# Substitutions in a minibinder against an IrrE N-terminal-like domain-containing protein

The target was an IrrE N-terminal-like domain-containing protein from Lactobacillales.

Target sequence: MLPKKIKIAGVNYKVDLKELMPLSELERNDCHFQMGWCIEPTTTIEVNSVMSKEKIKQTLIHEMVHGLMHESGLDSELENEEEITNRLSLVLYQTLKDNDFTFIRK

Starting binder sequence: SAKRRRLLAVAEELDRLLAERPDVDPGRPPDAATAMSVLTEFFEKSPDADDARRAQKLLKGPFRARIERLRAQ

Predicted structure:
């Protein structure tokens, strides 16, 4: 089950799971901006609800990386933010799946 | 600067695509369905993920005011 919010650098980002486009349109293009987006002015992450559970999880991590870049100010210095996010979020997602990081919260 | 010129080019293409949609209120951000439709067409014509990200950011902000500021500079 997706969290309803995630905290990034002390800022609460609302997580909305909603139909952004029909599955038929998504299958035609299969592009990350169609799967979700991070809306920094309203601190909201939207994820397309028509995707598989695994894609929904991957997409949330992809949009979280955009949030990290925004809250750190890194996005204002980069011209290739989406390329970096695609590559980084894929590795980050797998790393989070393969490990238990609960020890950091102790 | 090159960053400003790139952002302006994205904004102007996006403005053109929005003008083709009669239900868009230029004074307000489009709803999610319209935004995704516009971004899909933008990407089909110019398949560059970073430009699509720039277009996303423009669509959810005060688009008209931002493009006018970019043009004036």
């Amino acid at each position: 089950m997706l969290p309803k919010k995630i905290k990034i650098a002390g800022v609460n980002y609302k997580v909305d799971l909603k139909e952004l486009m029909p599955l038929s349109e998504l299958e035609r293009n299969d592009c990350h901006f169609q799967m979700g987006w991070c809306i920094e002015p309203t601190t909201t992450i939207e994820v397309n609800s028509v995707m598989s559970k695994e894609k929904i999880k991957q997409t949330l991590i992809h949009e979280m990386v955009h949030g990290l870049m925004h809250e750190s100010g890194l996005d204002s210095e980069l011209e290739n933010e989406e390329e970096i996010t695609n590559r980084l979020s894929l590795v980050l997602y797998q790393t989070l799946k393969d490990n238990d990081f609960t020890f950091i919260r102790k | 600067s090159a960053k400003r010129r790139r952002l302006l080019a994205v904004a102007e293409e996006l403005d053109r695509l929005l003008a083709e949609r009669p239900d868009v209120d230029p004074g307000r951000p489009p709803d999610a369905a319209t935004a995704m439709s516009v971004l899909t067409e933008f990407f089909e014509k110019s398949p560059d993920a970073d430009d699509a990200r720039r277009a996303q950011k423009l669509l959810k902000g005060p688009f008209r005011a931002r493009i006018e500021r970019l043009r004036a500079q």

All structures and outcomes described here were predicted by computation, not measured.

## Helices 1 and 3 of the binder

Round 1 put arginine in place of Asp50 and asparagine in place of Gln56, and the variant greatly underperformed the starting sequence in silico. Asp50 had hydrogen-bonded to the backbone of target Glu81 and Glu82, while Gln56 had rested against target Phe33 and Trp37. No reliable complex was predicted, perhaps because an arginine side chain cannot accept such bonds and asparagine has less reach.

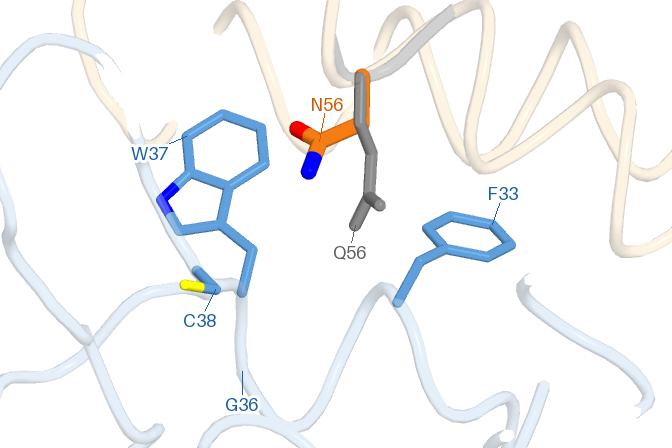
Asparagine (orange) in place of Gln56 (gray), overlaid on the earlier pose beside target Phe33 and Trp37 (blue). These views use one predicted model apiece and draw its polar contacts as dashes; a bond that most other predictions lack is treated as absent in the text.

In round 2, arginine in place of Lys3 and alanine in place of Lys60 gave a design expected to be a stronger binder. Lys3 had hydrogen-bonded to the backbone of target Ser76. Arginine reached the backbones of target Asp75, Ser76 and Leu78 and formed a salt bridge with Glu79, plausibly because its guanidinium group offers more donors. Ala60 touched target Pro41 rather than Trp37 and Ile39. Elsewhere, binder Arg53 gained a bond to the backbone of target Cys38, and binder Glu44 lost its salt bridge to target Arg28. Both substitutions entered the parent sequence, on which subsequent variants were built.

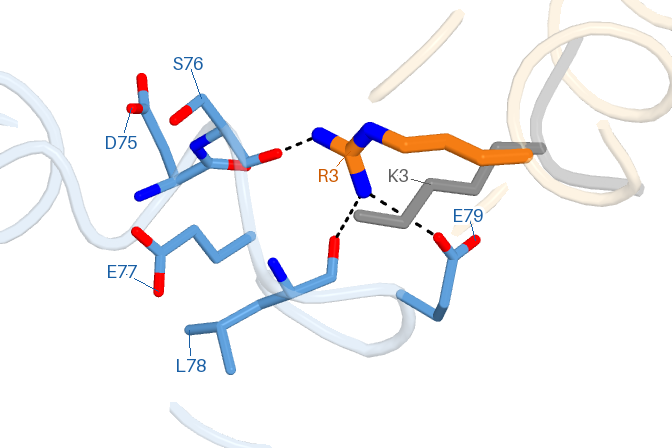
Arginine in place of Lys3, with target Asp75 through Glu79.

## Helix 2 and the target's aromatic patch

Round 3 combined proline in place of Ala33, threonine in place of Met36 and alanine in place of Val38, and underperformed by a wide margin in silico. Met36 had lain against target Leu20, Phe33 and Trp37, whereas the other two contributed little contact. The variant could not be placed with confidence; a shorter, branched residue at 36 or a backbone constrained by proline may have been responsible.

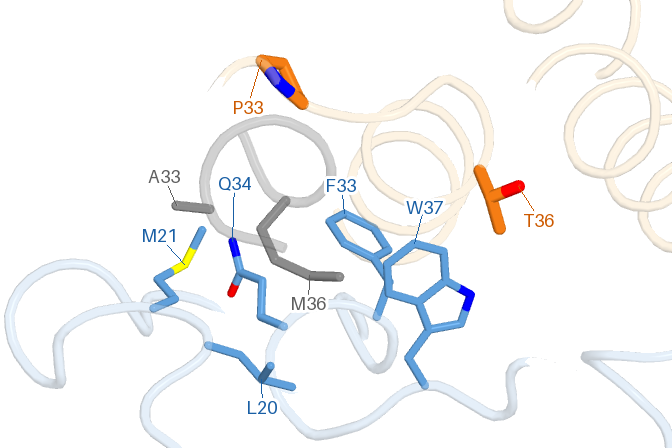
Threonine in place of Met36 and proline in place of Ala33, overlaid on the earlier pose near target Leu20, Phe33 and Trp37.

With arginine in place of Phe43 and aspartate in place of Glu68, the round 4 design was expected to be a much weaker binder. Its binding mode was unresolved. Phe43 had covered target Cys31 and Phe33, and Glu68 had no consistent partner, so a charge on that nonpolar surface seemed the likelier cause.

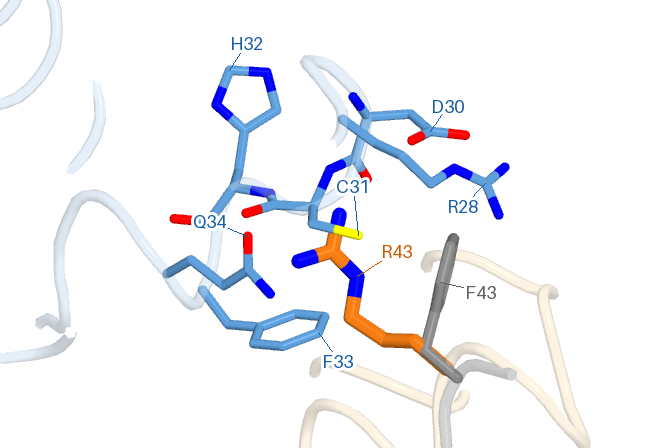
Arginine in place of Phe43, overlaid on the earlier pose near target Cys31 and Phe33.

Round 5, with isoleucine in place of Met36 and phenylalanine in place of Leu39, greatly underperformed the parent sequence in silico. Phe39 still met target Phe33, but Ile36 only grazed target Leu20. Binder Ala35 also lost target Trp37, and binder Asp50 lost a bond to the backbone of target Glu83, suggesting a disturbance that spread across the interface.

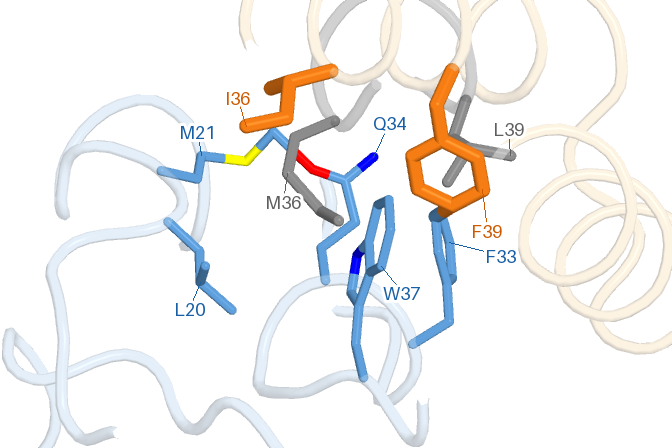
Isoleucine in place of Met36 and phenylalanine in place of Leu39, with target Leu20, Phe33 and Trp37.

Round 6 introduced methionine in place of Ala33 and tryptophan in place of Met36, and performed about as well in silico as the parent sequence, which was retained. Met33 reached target Pro22, and Trp36 exchanged methionine's partners for target Met21. The original Met36 contacts thus appeared replaceable, possibly because new nonpolar contacts compensated.

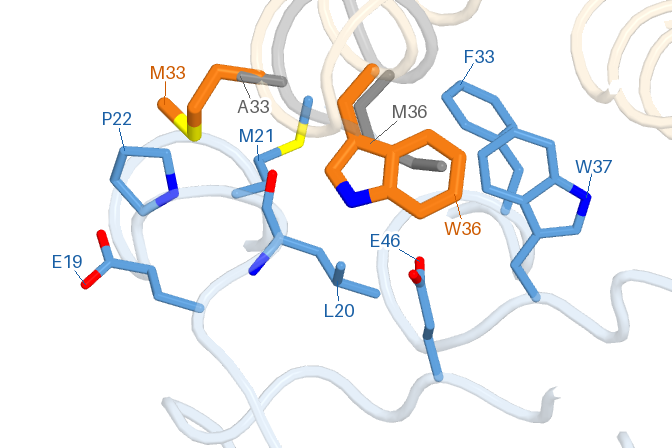
Tryptophan in place of Met36 and methionine in place of Ala33, with target Leu20, Met21 and Pro22.

## The face formed by helices 2 and 3

Round 7 put aspartate in place of Ala33, phenylalanine in place of Ala49 and arginine in place of Leu59; a far weaker binder was expected. Ala49 had sat against target Glu82, while Ala33 and Leu59 had brushed target Leu20 and Trp37, respectively. Without a dependable model, crowding at 49 could not be distinguished from the cost of charges near hydrophobic residues.

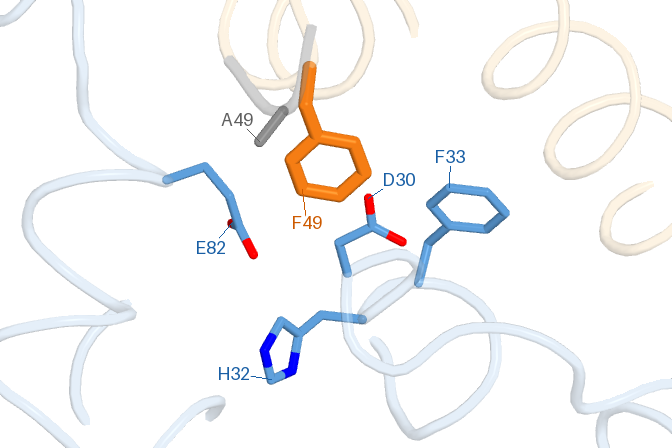
Phenylalanine in place of Ala49, overlaid on the earlier pose near target Phe33 and Glu82.

In round 8, valine in place of Ala35 with glycine in place of Leu39 underperformed severely in silico. Ala35 had contacted target Trp37, and Leu39 target Phe33. The new arrangement was uncertain, but glycine removes a hydrophobic side chain and can loosen a helix, and valine may have crowded the tryptophan.

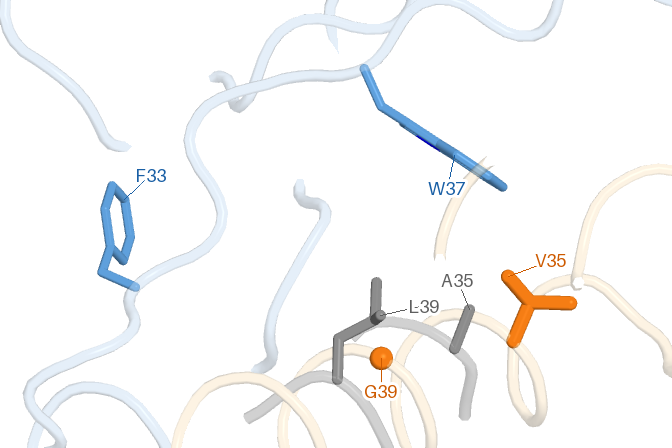
Valine in place of Ala35 and glycine in place of Leu39, with target Phe33 and Trp37.

The round 9 variant carried phenylalanine in place of Leu39 and tryptophan in place of both Phe43 and Arg53, and was expected to be a much weaker binder. Arg53 had formed salt bridges with target Glu40 and Glu81, which tryptophan cannot make. Added bulk around target Phe33 may also have mattered, although no trustworthy structure emerged.

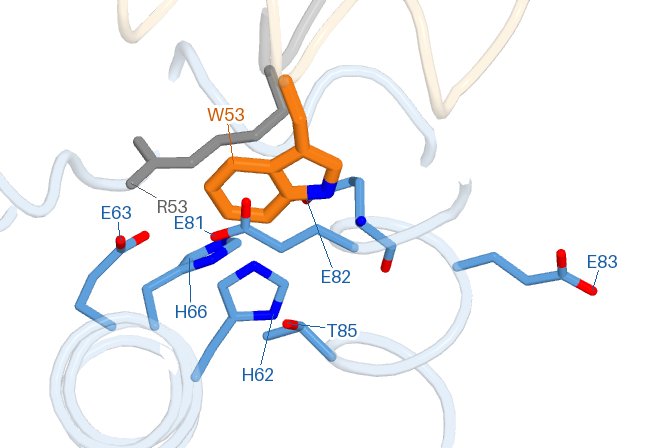
Tryptophan in place of Arg53, overlaid on the earlier pose near target His66 and Glu81.

Round 10 tested alanine in place of Leu39, tyrosine in place of Arg54 and methionine in place of Leu59, which together underperformed heavily in silico. Arg54 had held target Glu79 through a salt bridge and a backbone hydrogen bond. Losing that charge, or leucine's contact with target Phe33, could explain why the binder found no clear position.

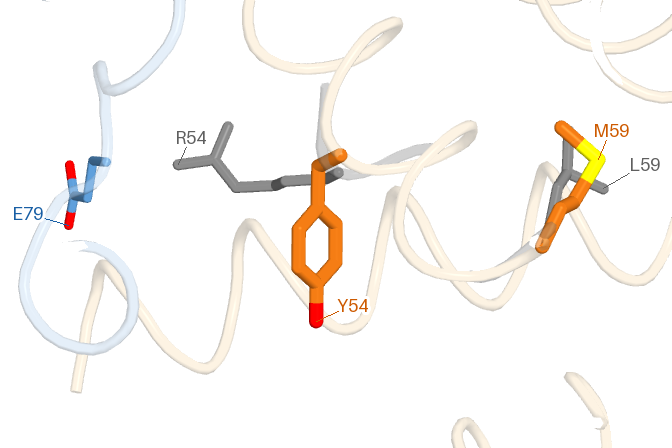
Tyrosine in place of Arg54 and methionine in place of Leu59, with target Glu79.

Arginine in place of Ala33, asparagine in place of Asp50 and isoleucine in place of Gln56 were expected to make a far weaker binder in round 11. Asp50 had bonded to the backbone of target Glu81 through Glu83, at the start of a helix, where negative charge is generally favored. Neutral asparagine may have suited that site less well, but it was not tested alone and the modelled complex was unreliable.

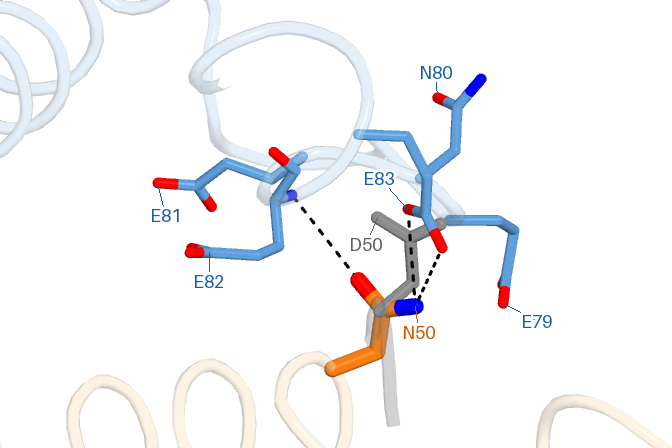
Asparagine in place of Asp50, with target Glu79 through Glu83.

Round 12 used arginine in place of Ala33, tryptophan in place of Leu39 and histidine in place of Gln56, and greatly underperformed in silico. Leu39 and Gln56 had both leaned on target Phe33. Two rigid rings may have fitted poorly there, though the prediction was too uncertain to show this.

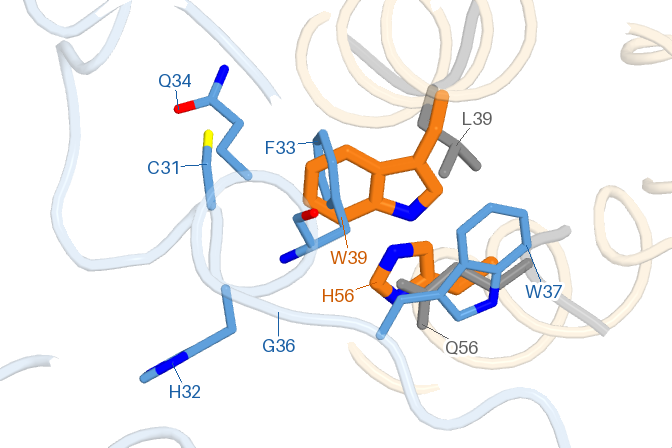
Histidine in place of Gln56 and tryptophan in place of Leu39, overlaid on the earlier pose near target Phe33 and Trp37.

## Helix 3 and the target's acidic stretch

In round 13, asparagine in place of Lys57 and lysine in place of Arg66 yielded what was expected to be a much weaker binder. Lys57 had bridged target Asp75 and Glu81, whereas Arg66 had only skimmed target Pro41. No convincing complex resulted, most plausibly because those salt bridges were removed.

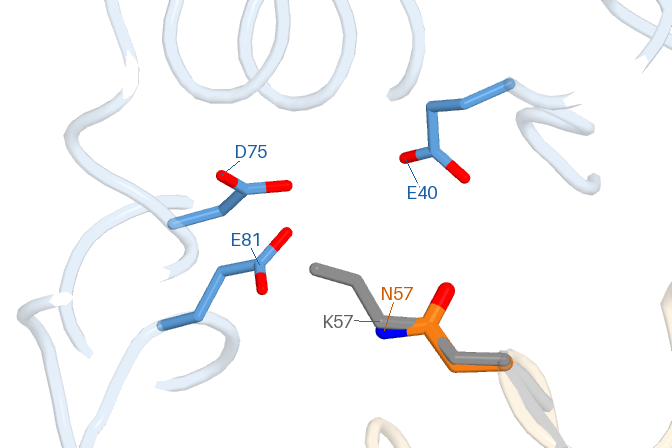
Asparagine in place of Lys57, overlaid on the earlier pose near target Asp75 and Glu81.

Round 14 paired phenylalanine in place of Leu39 with lysine in place of Arg54, and underperformed sharply in silico. The binder's placement was doubtful despite a retained hydrophobe for target Phe33 and positive charge for target Glu79. Shape may have mattered, since rounds 5 and 9 also carried Phe39.

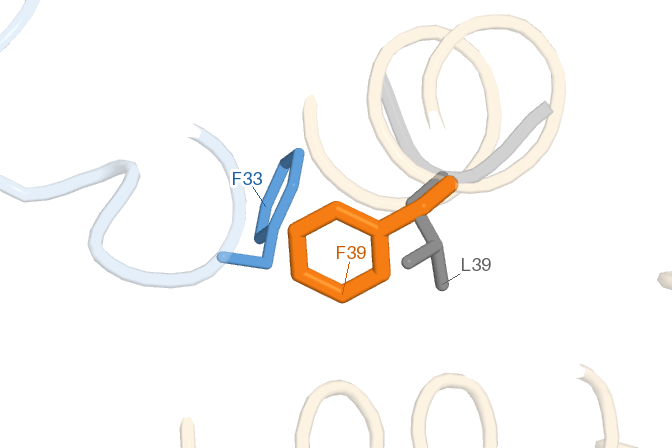
Phenylalanine in place of Leu39, overlaid on the earlier pose beside target Phe33.

With threonine in place of Leu39, lysine in place of Asp50 and arginine in place of Lys57, the round 15 design was expected to be a far weaker binder. Its contacts could not be assigned. Position 57 kept its charge, but the leucine against target Phe33 and the carboxylate facing the target backbone were both gone, and either loss may have sufficed.

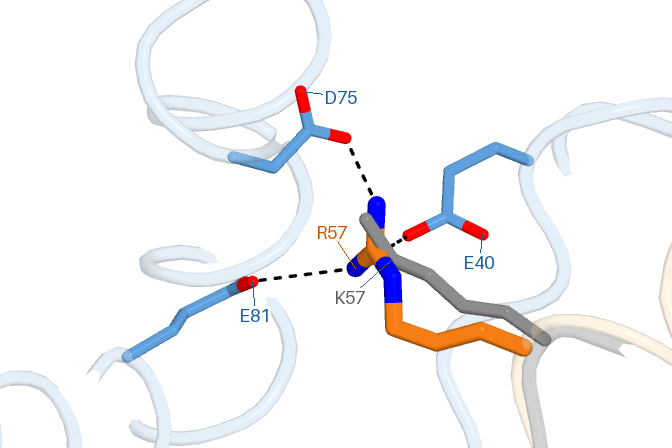
Arginine in place of Lys57, with target Glu40, Asp75 and Glu81.

Round 16 put proline in place of Ala49, glutamate in place of Asp50 and glutamine in place of Arg66, and outperformed the parent sequence in silico. Pro49 still touched target Glu82, and Glu50 kept the backbone bonds to target Glu81 through Glu83 despite the like charge of Glu83. Gln66 made no lasting contact. Binder Arg3 exchanged a backbone bond to target Asp75 for one to Glu77 and lost its packing against target Ser76. These small shifts did not clearly explain the gain, although proline may have steadied the start of helix 3. All three substitutions were carried forward.

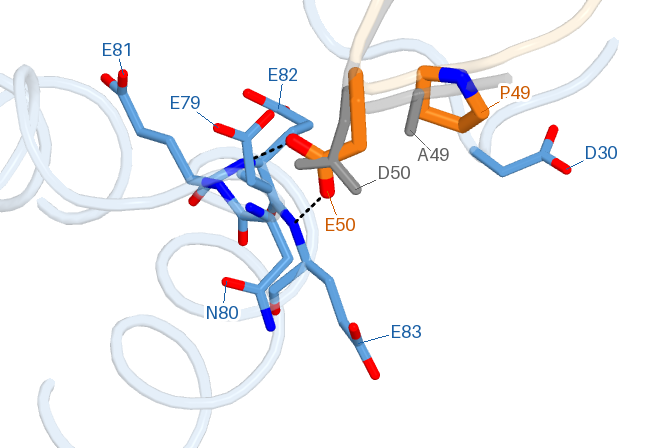
Glutamate in place of Asp50 and proline in place of Ala49, with target Asn80 through Glu83.

Round 17 brought tyrosine in place of Glu50, lysine in place of Gln56 and methionine in place of Ala60, and greatly underperformed the new parent sequence in silico. No well-defined complex was obtained. Removing the carboxylate, placing a charge beside target Phe33 and Trp37, or adding bulk near target Pro41 could each have contributed.

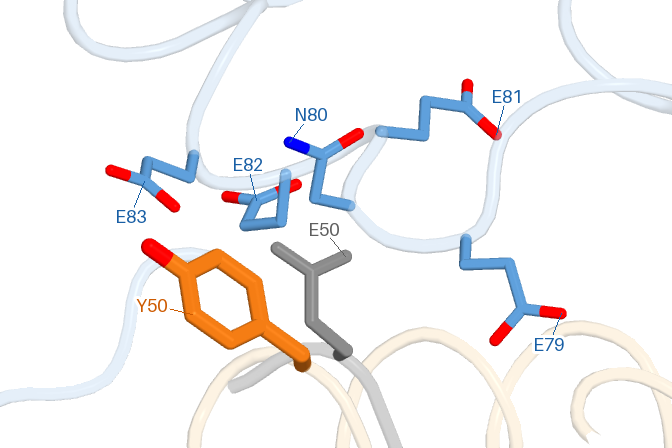
Tyrosine in place of Glu50, with target Glu79 through Glu83.

## The interface as a whole

The best design came from round 16 and was expected to be a much stronger binder than the starting sequence, from which it differed by Arg3, Pro49, Glu50, Ala60 and Gln66.

Final binder sequence: SARRRRLLAVAEELDRLLAERPDVDPGRPPDAATAMSVLTEFFEKSPDPEDARRAQKLLAGPFRAQIERLRAQ

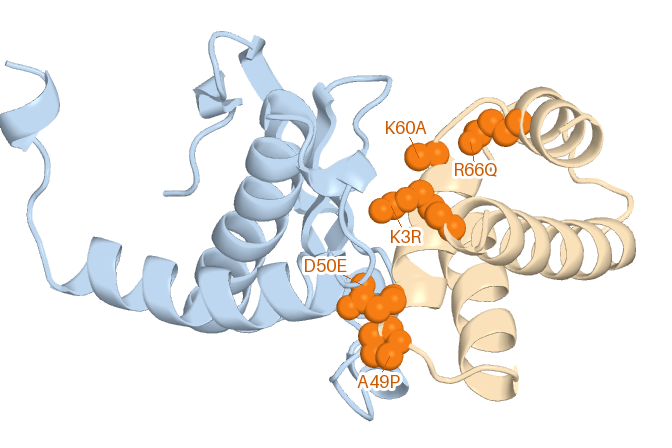
The final complex, with the target pale blue, the binder pale orange and side chains that differ from the start as orange spheres.

The predictions favored a binder that engaged two surfaces. The patch around target Phe33 and Trp37 was covered by uncharged, mostly hydrophobic binder residues: Ala35, Met36, Leu39, Phe43, Ala52, Gln56 and Ala60. Target Glu40, Asp75, Glu79 and Glu81 were met by long, positive side chains at binder positions 3, 53, 54 and 57. Position 50 appeared to need a carboxylate despite its acidic surroundings, probably because it bonded to the backbone at the start of a target helix.

The predictions disfavored variants that replaced Leu39, put a β-branched residue at 36 or a charge at 43, or removed the charge at 50, 53, 54 or 57. Because every round combined substitutions, these preferences for individual positions remained inferences.